Reshaping a minibinder against a TrfB repressor domain protein

The surface this binder covers is mostly helical. It combines a run of acidic side chains, a hydrophobic patch beside them, and a loop near the start of the target's chain. The target is a TrfB transcriptional repressor domain-containing protein from Pseudomonadota, and the binder has 83 residues. All structures here are computed, so every effect on binding is a prediction and none is a measurement.

Target sequence: MRSQERYRLTEEEFTTAASTMPRVAKRNVELAREVLVNGKGLSEVGREYGVARQSVQHYRDKVYSAYLMKVMVPPSWVKQTVYAPKEMLDDFLDEVEQERVRYFSEPRD

Starting binder: SEKKRRLIEALRKVLHNRDFDAVREEAKEVLRQLMEEMPEFRDELQNLYDELEGAEGGSREEKRLARMKLLAILVQLRRAAAQ

In silico complex, binder last:
């Protein structure tokens, strides 16, 4: 059987990402789950749920972006909210991204 | 699968370069070749290729997001290649 790999998350990755989005209705979270965890196509999910393909894509992208921003984080990192000059924040965030790349780009057993 | 592994490593090296603007065209070429080697990821790779094409001259925030997306696809490609 030939199946096309898509943006895929494990159930654990999905659940963690979705938990950061309490304002998204449960039905719309399930659209994203059907695609990201269960591997269904956008049009297939749209037909099953009676919604436009574009709505399915929207919520898939929303959850996947939450995964990238809020879940794909090394285990020792902490969240902190600060006010600071924009250029200082941009320099810091560039360094943070370099460390994220270092952590996740290396093979692990 | 040797070419696949080399392309995945090339993507990793592009990601490690702090000067993302300097490697943007190399990244796009690696993505293009990965589309041929891993057609199951073609749609995702094409979307990212188009985003890199359209983000030329983008803000620092836009460039960080692009790097995060490249990092995520690298993880997914390795996951797929290990099977």
């Amino acid at each position: 059987m030939r199946s096309q790999e898509r943006y895929r998350l494990t159930e654990e990755e999905f659940t963690t990402a979705a938990s950061t989005m309490p304002r998204v209705a449960k039905r719309n979270v399930e659209l994203a789950r059907e695609v990201l965890v269960n591997g269904k196509g956008l049009s297939e999910v749209g037909r099953e749920y009676g919604v436009a393909r574009q709505s399915v894509q929207h919520y898939r992208d929303k959850v996947y972006s939450a995964y990238l921003m809020k879940v794909m984080v090394p285990p020792s990192w902490v969240k902190q909210t600060v006010y600071a000059p924009k250029e200082m924040l941009d320099d810091f965030l560039d360094e943070v991204e370099q460390e994220r790349v270092r952590y996740f780009s290396e093979p692990r057993d | 699968s040797e070419k696949k592994r080399r392309l995945i490593e090339a993507l990793r090296k592009v990601l490690h370069n702090r000067d993302f603007d300097a490697v943007r065209e190399e990244a796009k070429e690696v993505l293009r070749q990965l589309m041929e080697e891993m057609p199951e990821f073609r749609d995702e790779l094409q979307n990212l290729y188009d985003e890199l094409e359209g983000a030329e001259g983008g803000s620092r925030e836009e460039k960080r997001l692009a790097r995060m997306k490249l990092l995520a696809i690298l993880v997914q490609l390795r996951r797929a290649a290990a099977q």

Each trial mutates the current lead and is compared with it. Mutated residues are the binder's, and the partners they touch are the target's.

Q: Trial 1 puts methionine in place of Ile73 and phenylalanine in place of Leu74. Both sit in the binder's fourth helix, where Ile73 has no lasting contact and Leu74 rests on Ser105. What happens?

A: The design is predicted to bind more tightly and becomes the current lead. Phe74 still rests on Ser105, and Met73 finds no steady partner. The binder's Arg78 adds hydrogen bonds to the backbone of Phe104 and Glu106, so the benefit may be indirect.

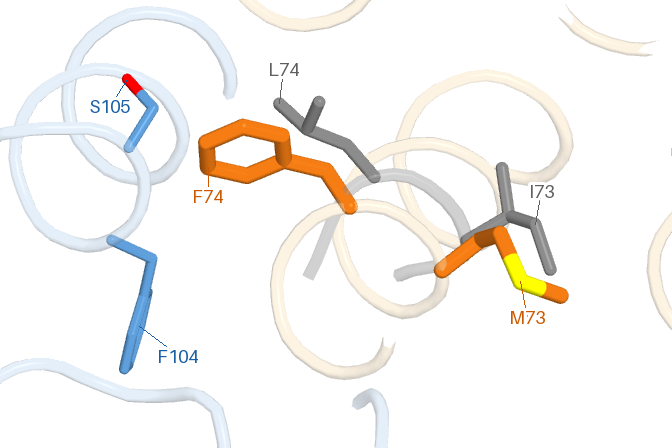
Phenylalanine in place of Leu74 and methionine in place of Ile73, with target Phe104 and Ser105; old side chains are gray, new ones orange and target residues blue. Only one of the repeated predictions is pictured each time, with dashes for its possible hydrogen bonds; the text follows the consensus of the predictions, so the two can differ.

Q: Trial 2 puts glutamine in place of Arg12, threonine in place of His16, serine in place of Arg60 and tryptophan in place of Arg64. The first two, in the first helix, touch Ser105, with His16 also reaching Gln98, Val101 and Arg102. The other two, in the fourth helix, form salt bridges among Asp90, Asp91 and Asp94. How does it fare?

A: It is predicted to bind far more weakly, and the lead stands. Gln12 keeps Ser105, Thr16 keeps only Val101, Ser60 loses contact, and Trp64 lies against Met69 and Glu97. Losing the charge pairs with the aspartates is a likely cause, though four mutations share the result.

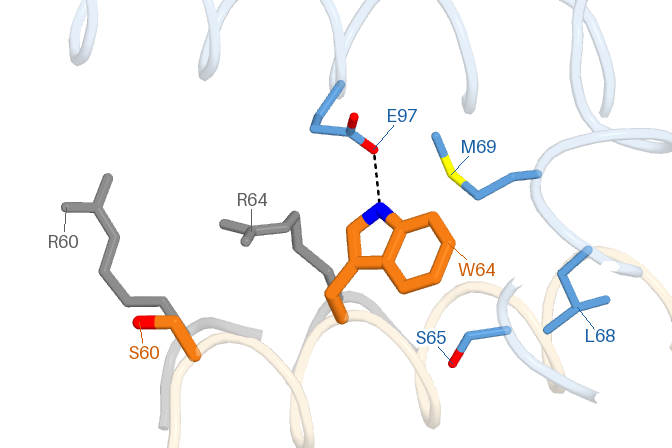
Tryptophan in place of Arg64 and serine in place of Arg60, with the old binder laid onto the new pose near target Ser65, Leu68, Met69 and Glu97.

Q: Trial 3 puts glutamine in place of His16, which hydrogen-bonds to Gln98 and Ser105 and leans on Val101 and Arg102. Does it matter?

A: Predicted binding is about the same, so the lead stays. Gln16 keeps both hydrogen bonds without the packing, suggesting that the ring is dispensable.

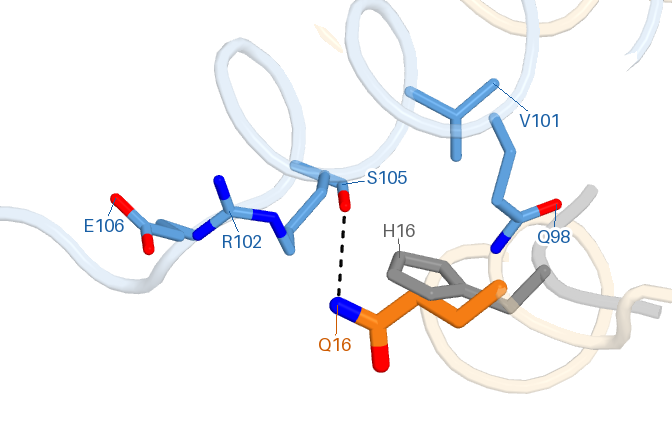
Glutamine in place of His16, with target Gln98, Val101, Arg102 and Ser105.

Q: Trial 4 puts glycine in place of Ala72, which grazes Tyr64, Tyr67, Leu68 and Met72 from the fourth helix. What does removing a methyl group do?

A: This design is predicted to bind more tightly and takes the lead. Gly72 itself makes little contact, but the binder's Phe41 now meets Glu5 and Arg6, and its Arg79 bonds to the backbone of Arg8. Glycine usually destabilizes a helix, yet here it may let the surfaces settle together.

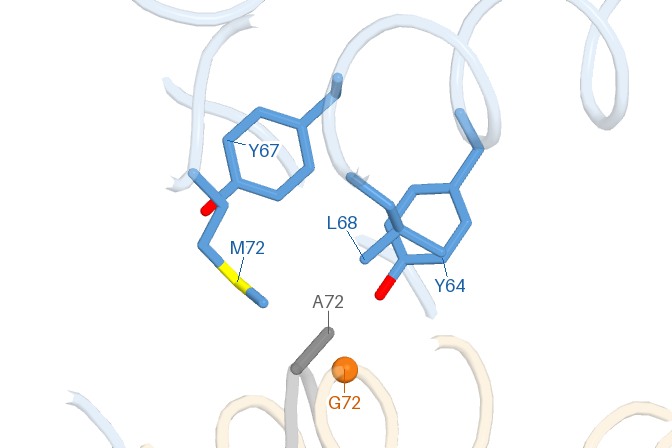
Glycine in place of Ala72, with target Tyr64, Tyr67, Leu68 and Met72.

Q: Trial 5 puts glutamate in place of Asn17, aspartate in place of Asn47 and glutamate in place of Leu65. Neither asparagine has a steady partner, and Leu65 brushes Met69. What do three added acids bring?

A: Predicted binding hardly moves, and the lead is kept. The acids only skim Gln98, Gln57 and Glu97, respectively, and form no salt bridges.

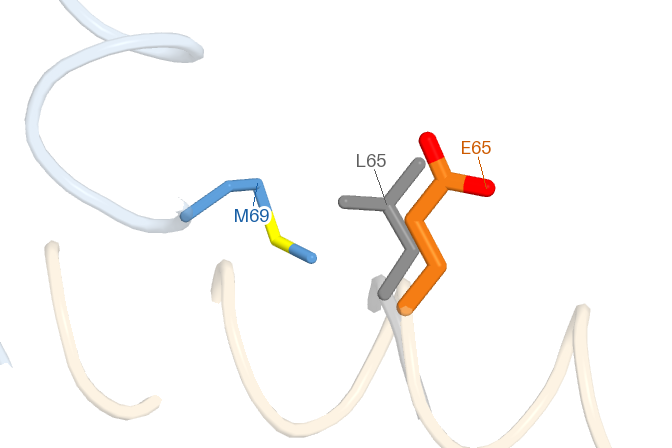
Glutamate in place of Leu65, with target Met69.

Q: Trial 6 puts methionine in place of His16, which touches Gln98, Val101 and Ser105, and phenylalanine in place of Arg18, a loop residue paired with Glu95. What follows?

A: The prediction is about level, leaving the lead in place. Met16 lies on Arg102 and Phe18 on Gln98, so new packing may offset the lost polar bonds.

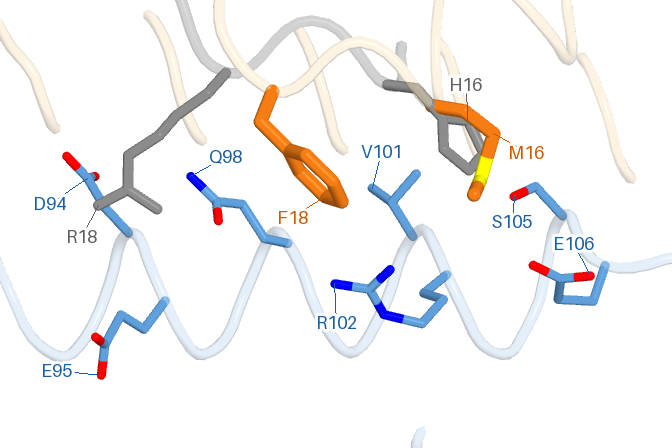
Methionine in place of His16 and phenylalanine in place of Arg18, with target Glu95, Gln98, Arg102 and Ser105.

Q: Trial 7 puts leucine in place of Arg64, methionine in place of Leu71 and isoleucine in place of Gln76. Arg64 pairs with Asp90 and Asp94, Leu71 nestles among Met72, Arg100, Val101 and Phe104, and Gln76 touches Tyr7 and the backbone of Arg8. What is the result?

A: The variant is predicted to bind more weakly and is set aside. Leu64 meets Met69 and Glu97 but cannot form salt bridges, Met71 keeps only Met72 and Phe104, and Ile76 loses the hydrogen bond. Any of these could contribute.

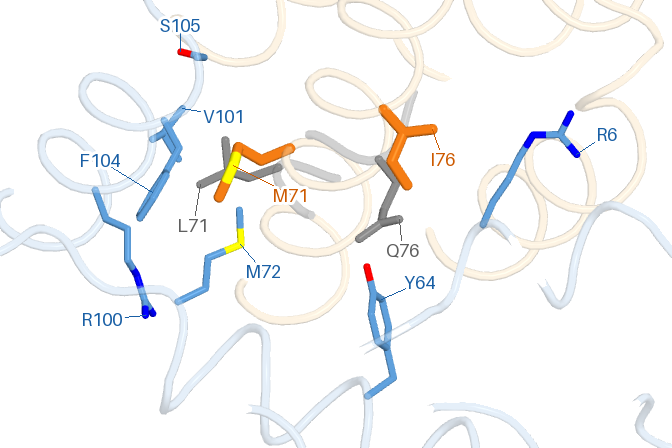
Methionine in place of Leu71 and isoleucine in place of Gln76, with target Arg6, Met72, Arg100, Val101 and Phe104.

Q: Trial 8 puts arginine in place of Phe41, phenylalanine in place of Glu44, leucine in place of Arg64 and isoleucine in place of Val75. Phe41 touches Glu5 and Arg6, Glu44 meets Tyr7 and the target's Arg60, Arg64 holds its aspartates, and Val75 grazes Phe104. Which way does it go?

A: It is predicted to bind more weakly, so the lead holds. Arg41 pairs with Glu5, Phe44 lies on Arg6 and Tyr7, and Ile75 adds little. The salt bridges from positions 44 and 64 are gone, which may outweigh the new one.

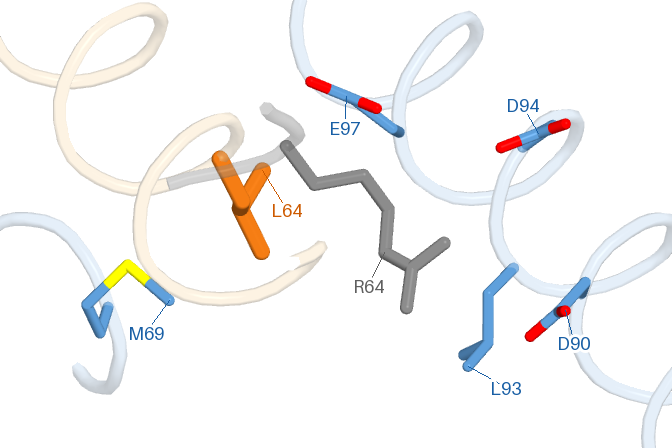
Leucine in place of Arg64, with target Met69, Asp90, Asp94 and Glu97.

Q: Trial 9 puts aspartate in place of Glu44, histidine in place of Lys69, phenylalanine in place of Gln76 and lysine in place of Arg79. Glu44 pairs with the target's Arg60, Lys69 brushes Leu68, Gln76 and Arg79 bond to the backbone of Arg8, and Arg79 also pairs with Glu13. What is the net effect?

A: Predicted binding is little changed, and the lead remains. Asp44 rests on Arg6 and Tyr7, while Phe76 and Lys79 largely let go. His69 bonds to Ser65 and presses on Leu68, perhaps compensating.

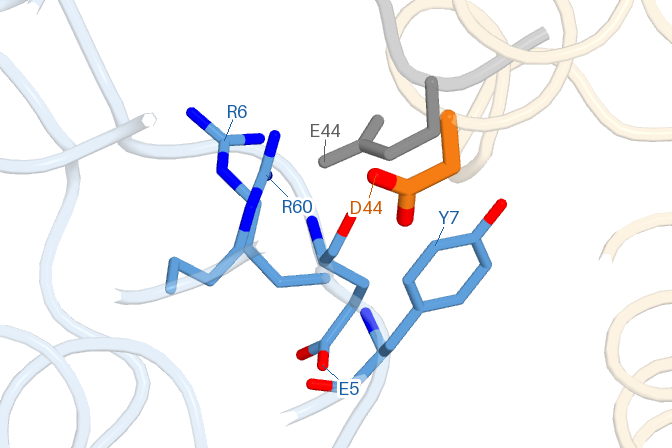
Aspartate in place of Glu44, with target Arg6, Tyr7 and Arg60.

Q: Trial 10 puts lysine in place of Arg64, which bridges Asp90 and Asp94 and lies along Leu93 and Glu97. How do the two bases compare?

A: The lysine version is predicted to bind more weakly and is dropped. Lys64 keeps Asp94 and Glu97 but loses Asp90 and Leu93, and the binder's Arg60 loses Asp91. This mutation stands alone, so charge by itself seems insufficient: arginine's broad guanidinium group can probably span two carboxylates better than lysine's amine.

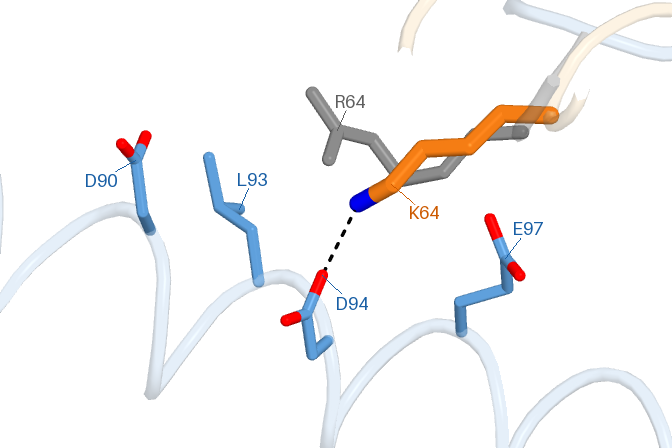
Lysine in place of Arg64, with target Asp90, Leu93, Asp94 and Glu97.

Q: Trial 11 puts alanine in place of Arg12, phenylalanine in place of Glu40 and asparagine in place of Arg64. Arg12 rests on Ser105, Glu40 skims Glu5 and Arg6 from a loop, and Arg64 spans the aspartates. How does this compare?

A: It is predicted to bind more weakly, and the lead is unchanged. Phe40 gains Met1 and Glu5, but Ala12 scarcely reaches Ser105 and Asn64 has no steady partner. Given trial 10, position 64 is the main suspect.

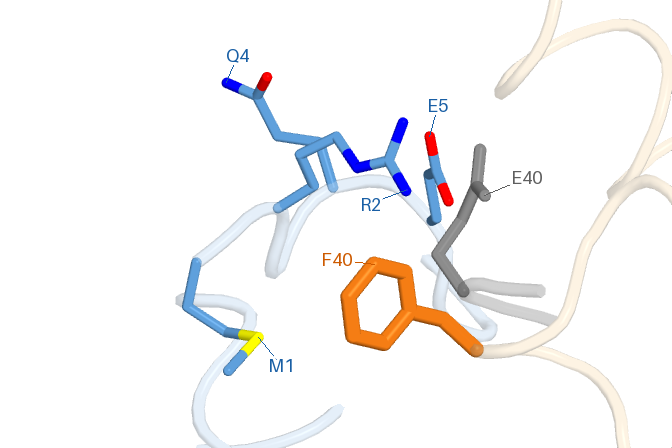
Phenylalanine in place of Glu40, with target Met1 and Glu5.

Q: Trial 12 puts leucine back in place of Phe74, which sits on Ser105. What does the reversal do?

A: Predicted binding is about equal, and the lead keeps Phe74. Leucine covers Ser105 too, so the ring looks unnecessary here and cannot simply be credited with the gain in trial 1.

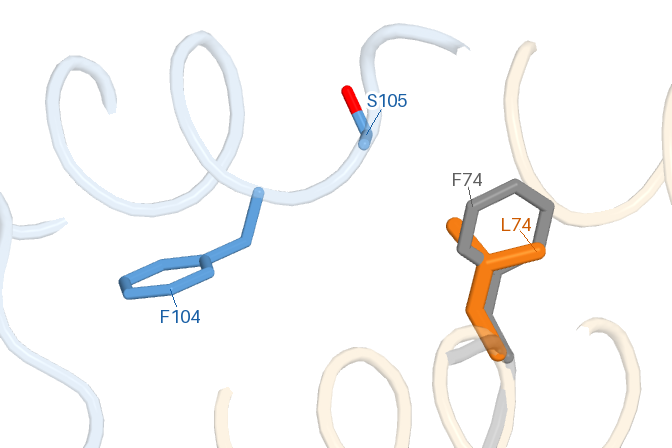
Leucine in place of Phe74, with target Phe104 and Ser105.

Q: Trial 13 puts valine in place of Leu71, which fills the patch around Met72 and Phe104, and tyrosine in place of Gly72, which grazes Tyr64, Leu68 and Met72. What comes of shifting the bulk?

A: The design is predicted to bind more weakly and is not kept. Val71 no longer reaches Arg100 or Phe104. Tyr72 lies on Leu68 and Met72, but the binder's Gln76 loses its bond to Arg8. Valine may be too short, or tyrosine may wedge the surfaces apart.

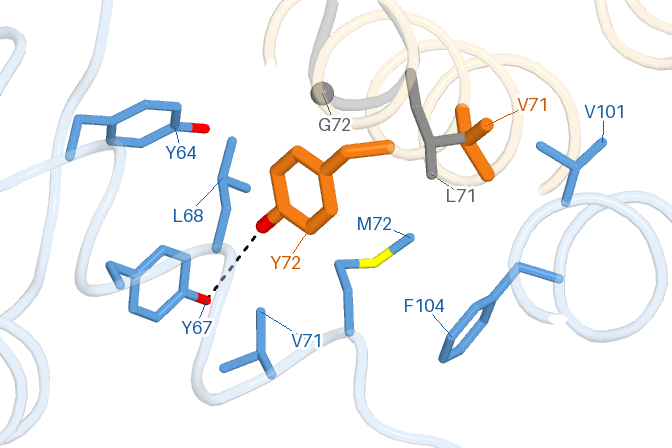
Valine in place of Leu71 and tyrosine in place of Gly72, with target Leu68, Met72, Val101 and Phe104.

Q: Trial 14 puts lysine in place of Gln76, which touches Tyr7 and Arg8, and histidine in place of Arg78, which bonds to the backbone of Phe104 and Ser105. What happens at this end of the helix?

A: This variant is predicted to bind more weakly, so the lead carries on. Lys76 only skims the target's loop, His78 loses contact, and the binder's Arg79 releases Arg8 and Glu13. Losing these contacts together may be the cost.

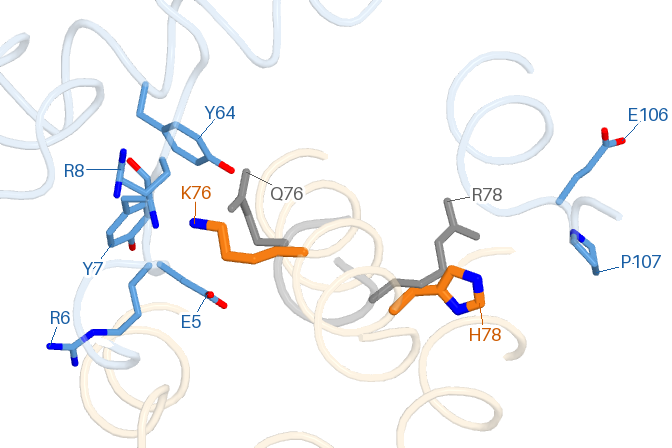
Lysine in place of Gln76 and histidine in place of Arg78, with target Arg6, Tyr7, Arg8 and Glu106.

Q: Trial 15 puts histidine in place of Glu51, leucine in place of Lys69 and glutamate in place of Arg79. Glu51, in the third helix, has no steady partner, Lys69 brushes Leu68, and Arg79 holds Arg8 and Glu13. What is the outcome?

A: It is predicted to bind more tightly and becomes the current lead. Glu79 loses contact, but His51 hydrogen-bonds to Asp61 and Leu69 lies against Asp61 and Ser65. The binder's Asn47 now bonds to Tyr7, Gln57 and the target's Arg60. Engaging this additional stretch of target helix probably explains the gain, though no mutation is isolated.

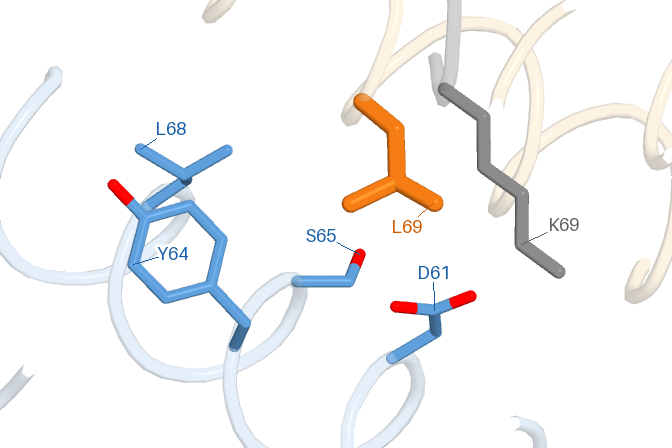
Leucine in place of Lys69, with target Asp61, Tyr64, Ser65 and Leu68.

Q: Trial 16 puts aspartate in place of Asn47, serine in place of His51, glutamate in place of Leu65 and glutamine in place of Arg78. Asn47 bonds to Tyr7, Gln57, Arg60 and Asp61, His51 to Asp61, and Arg78 to the backbone of Phe104 and Glu106, while Leu65 rests on Lys62. Where does this leave the design?

A: It is predicted to bind more tightly and takes over the lead. Asp47 forms a salt bridge with the target's Arg60, Glu65 forms one with Lys62, and Ser51 bonds to Gln57 and Asp61. Gln78 makes no steady contact. The same two acids were part of the level result in trial 5, so they may help only once basic partners are within reach.

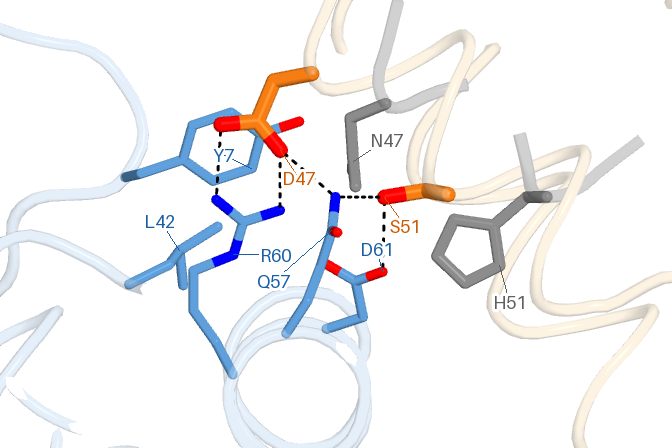
Aspartate in place of Asn47 and serine in place of His51, with target Tyr7, Gln57, Arg60 and Asp61.

That design is the best overall, carrying forward trials 1, 4, 15 and 16. It is predicted to bind far more tightly than the starting binder, with a confidently modelled interface.

Final binder: SEKKRRLIEALRKVLHNRDFDAVREEAKEVLRQLMEEMPEFRDELQDLYDSLEGAEGGSREEKREARMLLLGMFVQLQEAAAQ

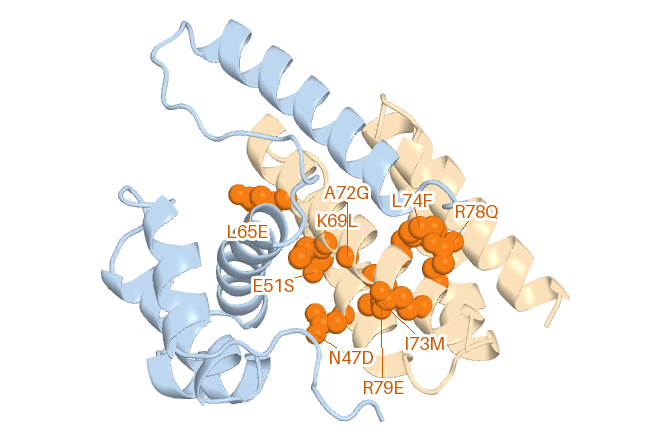
The final complex, with the target pale blue, the binder pale orange and side chains that differ from the start as orange spheres.

What does this target want? The predictions favor arginines at binder positions 60 and 64, facing the target's Asp90, Asp91 and Asp94. The evidence is firmest at 64, where every design with a replacement, even lysine, is predicted to bind more weakly. They also favor glycine at 72 and, less certainly, leucine at 71 for the patch around the target's Met72, Val101 and Phe104.

Along the target helix from Gln57 to Ser65, the favored combination is acids at binder positions 47 and 65, a hydrogen-bonding side chain at 51 and leucine at 69. Binder positions 16 and 74 tolerate alternatives, and the arginines at 78 and 79 can be given up alongside gains elsewhere. The predictions argue against replacing the binder's Arg64, against shrinking 71 while enlarging 72, and against expecting help from charges with no partner in reach.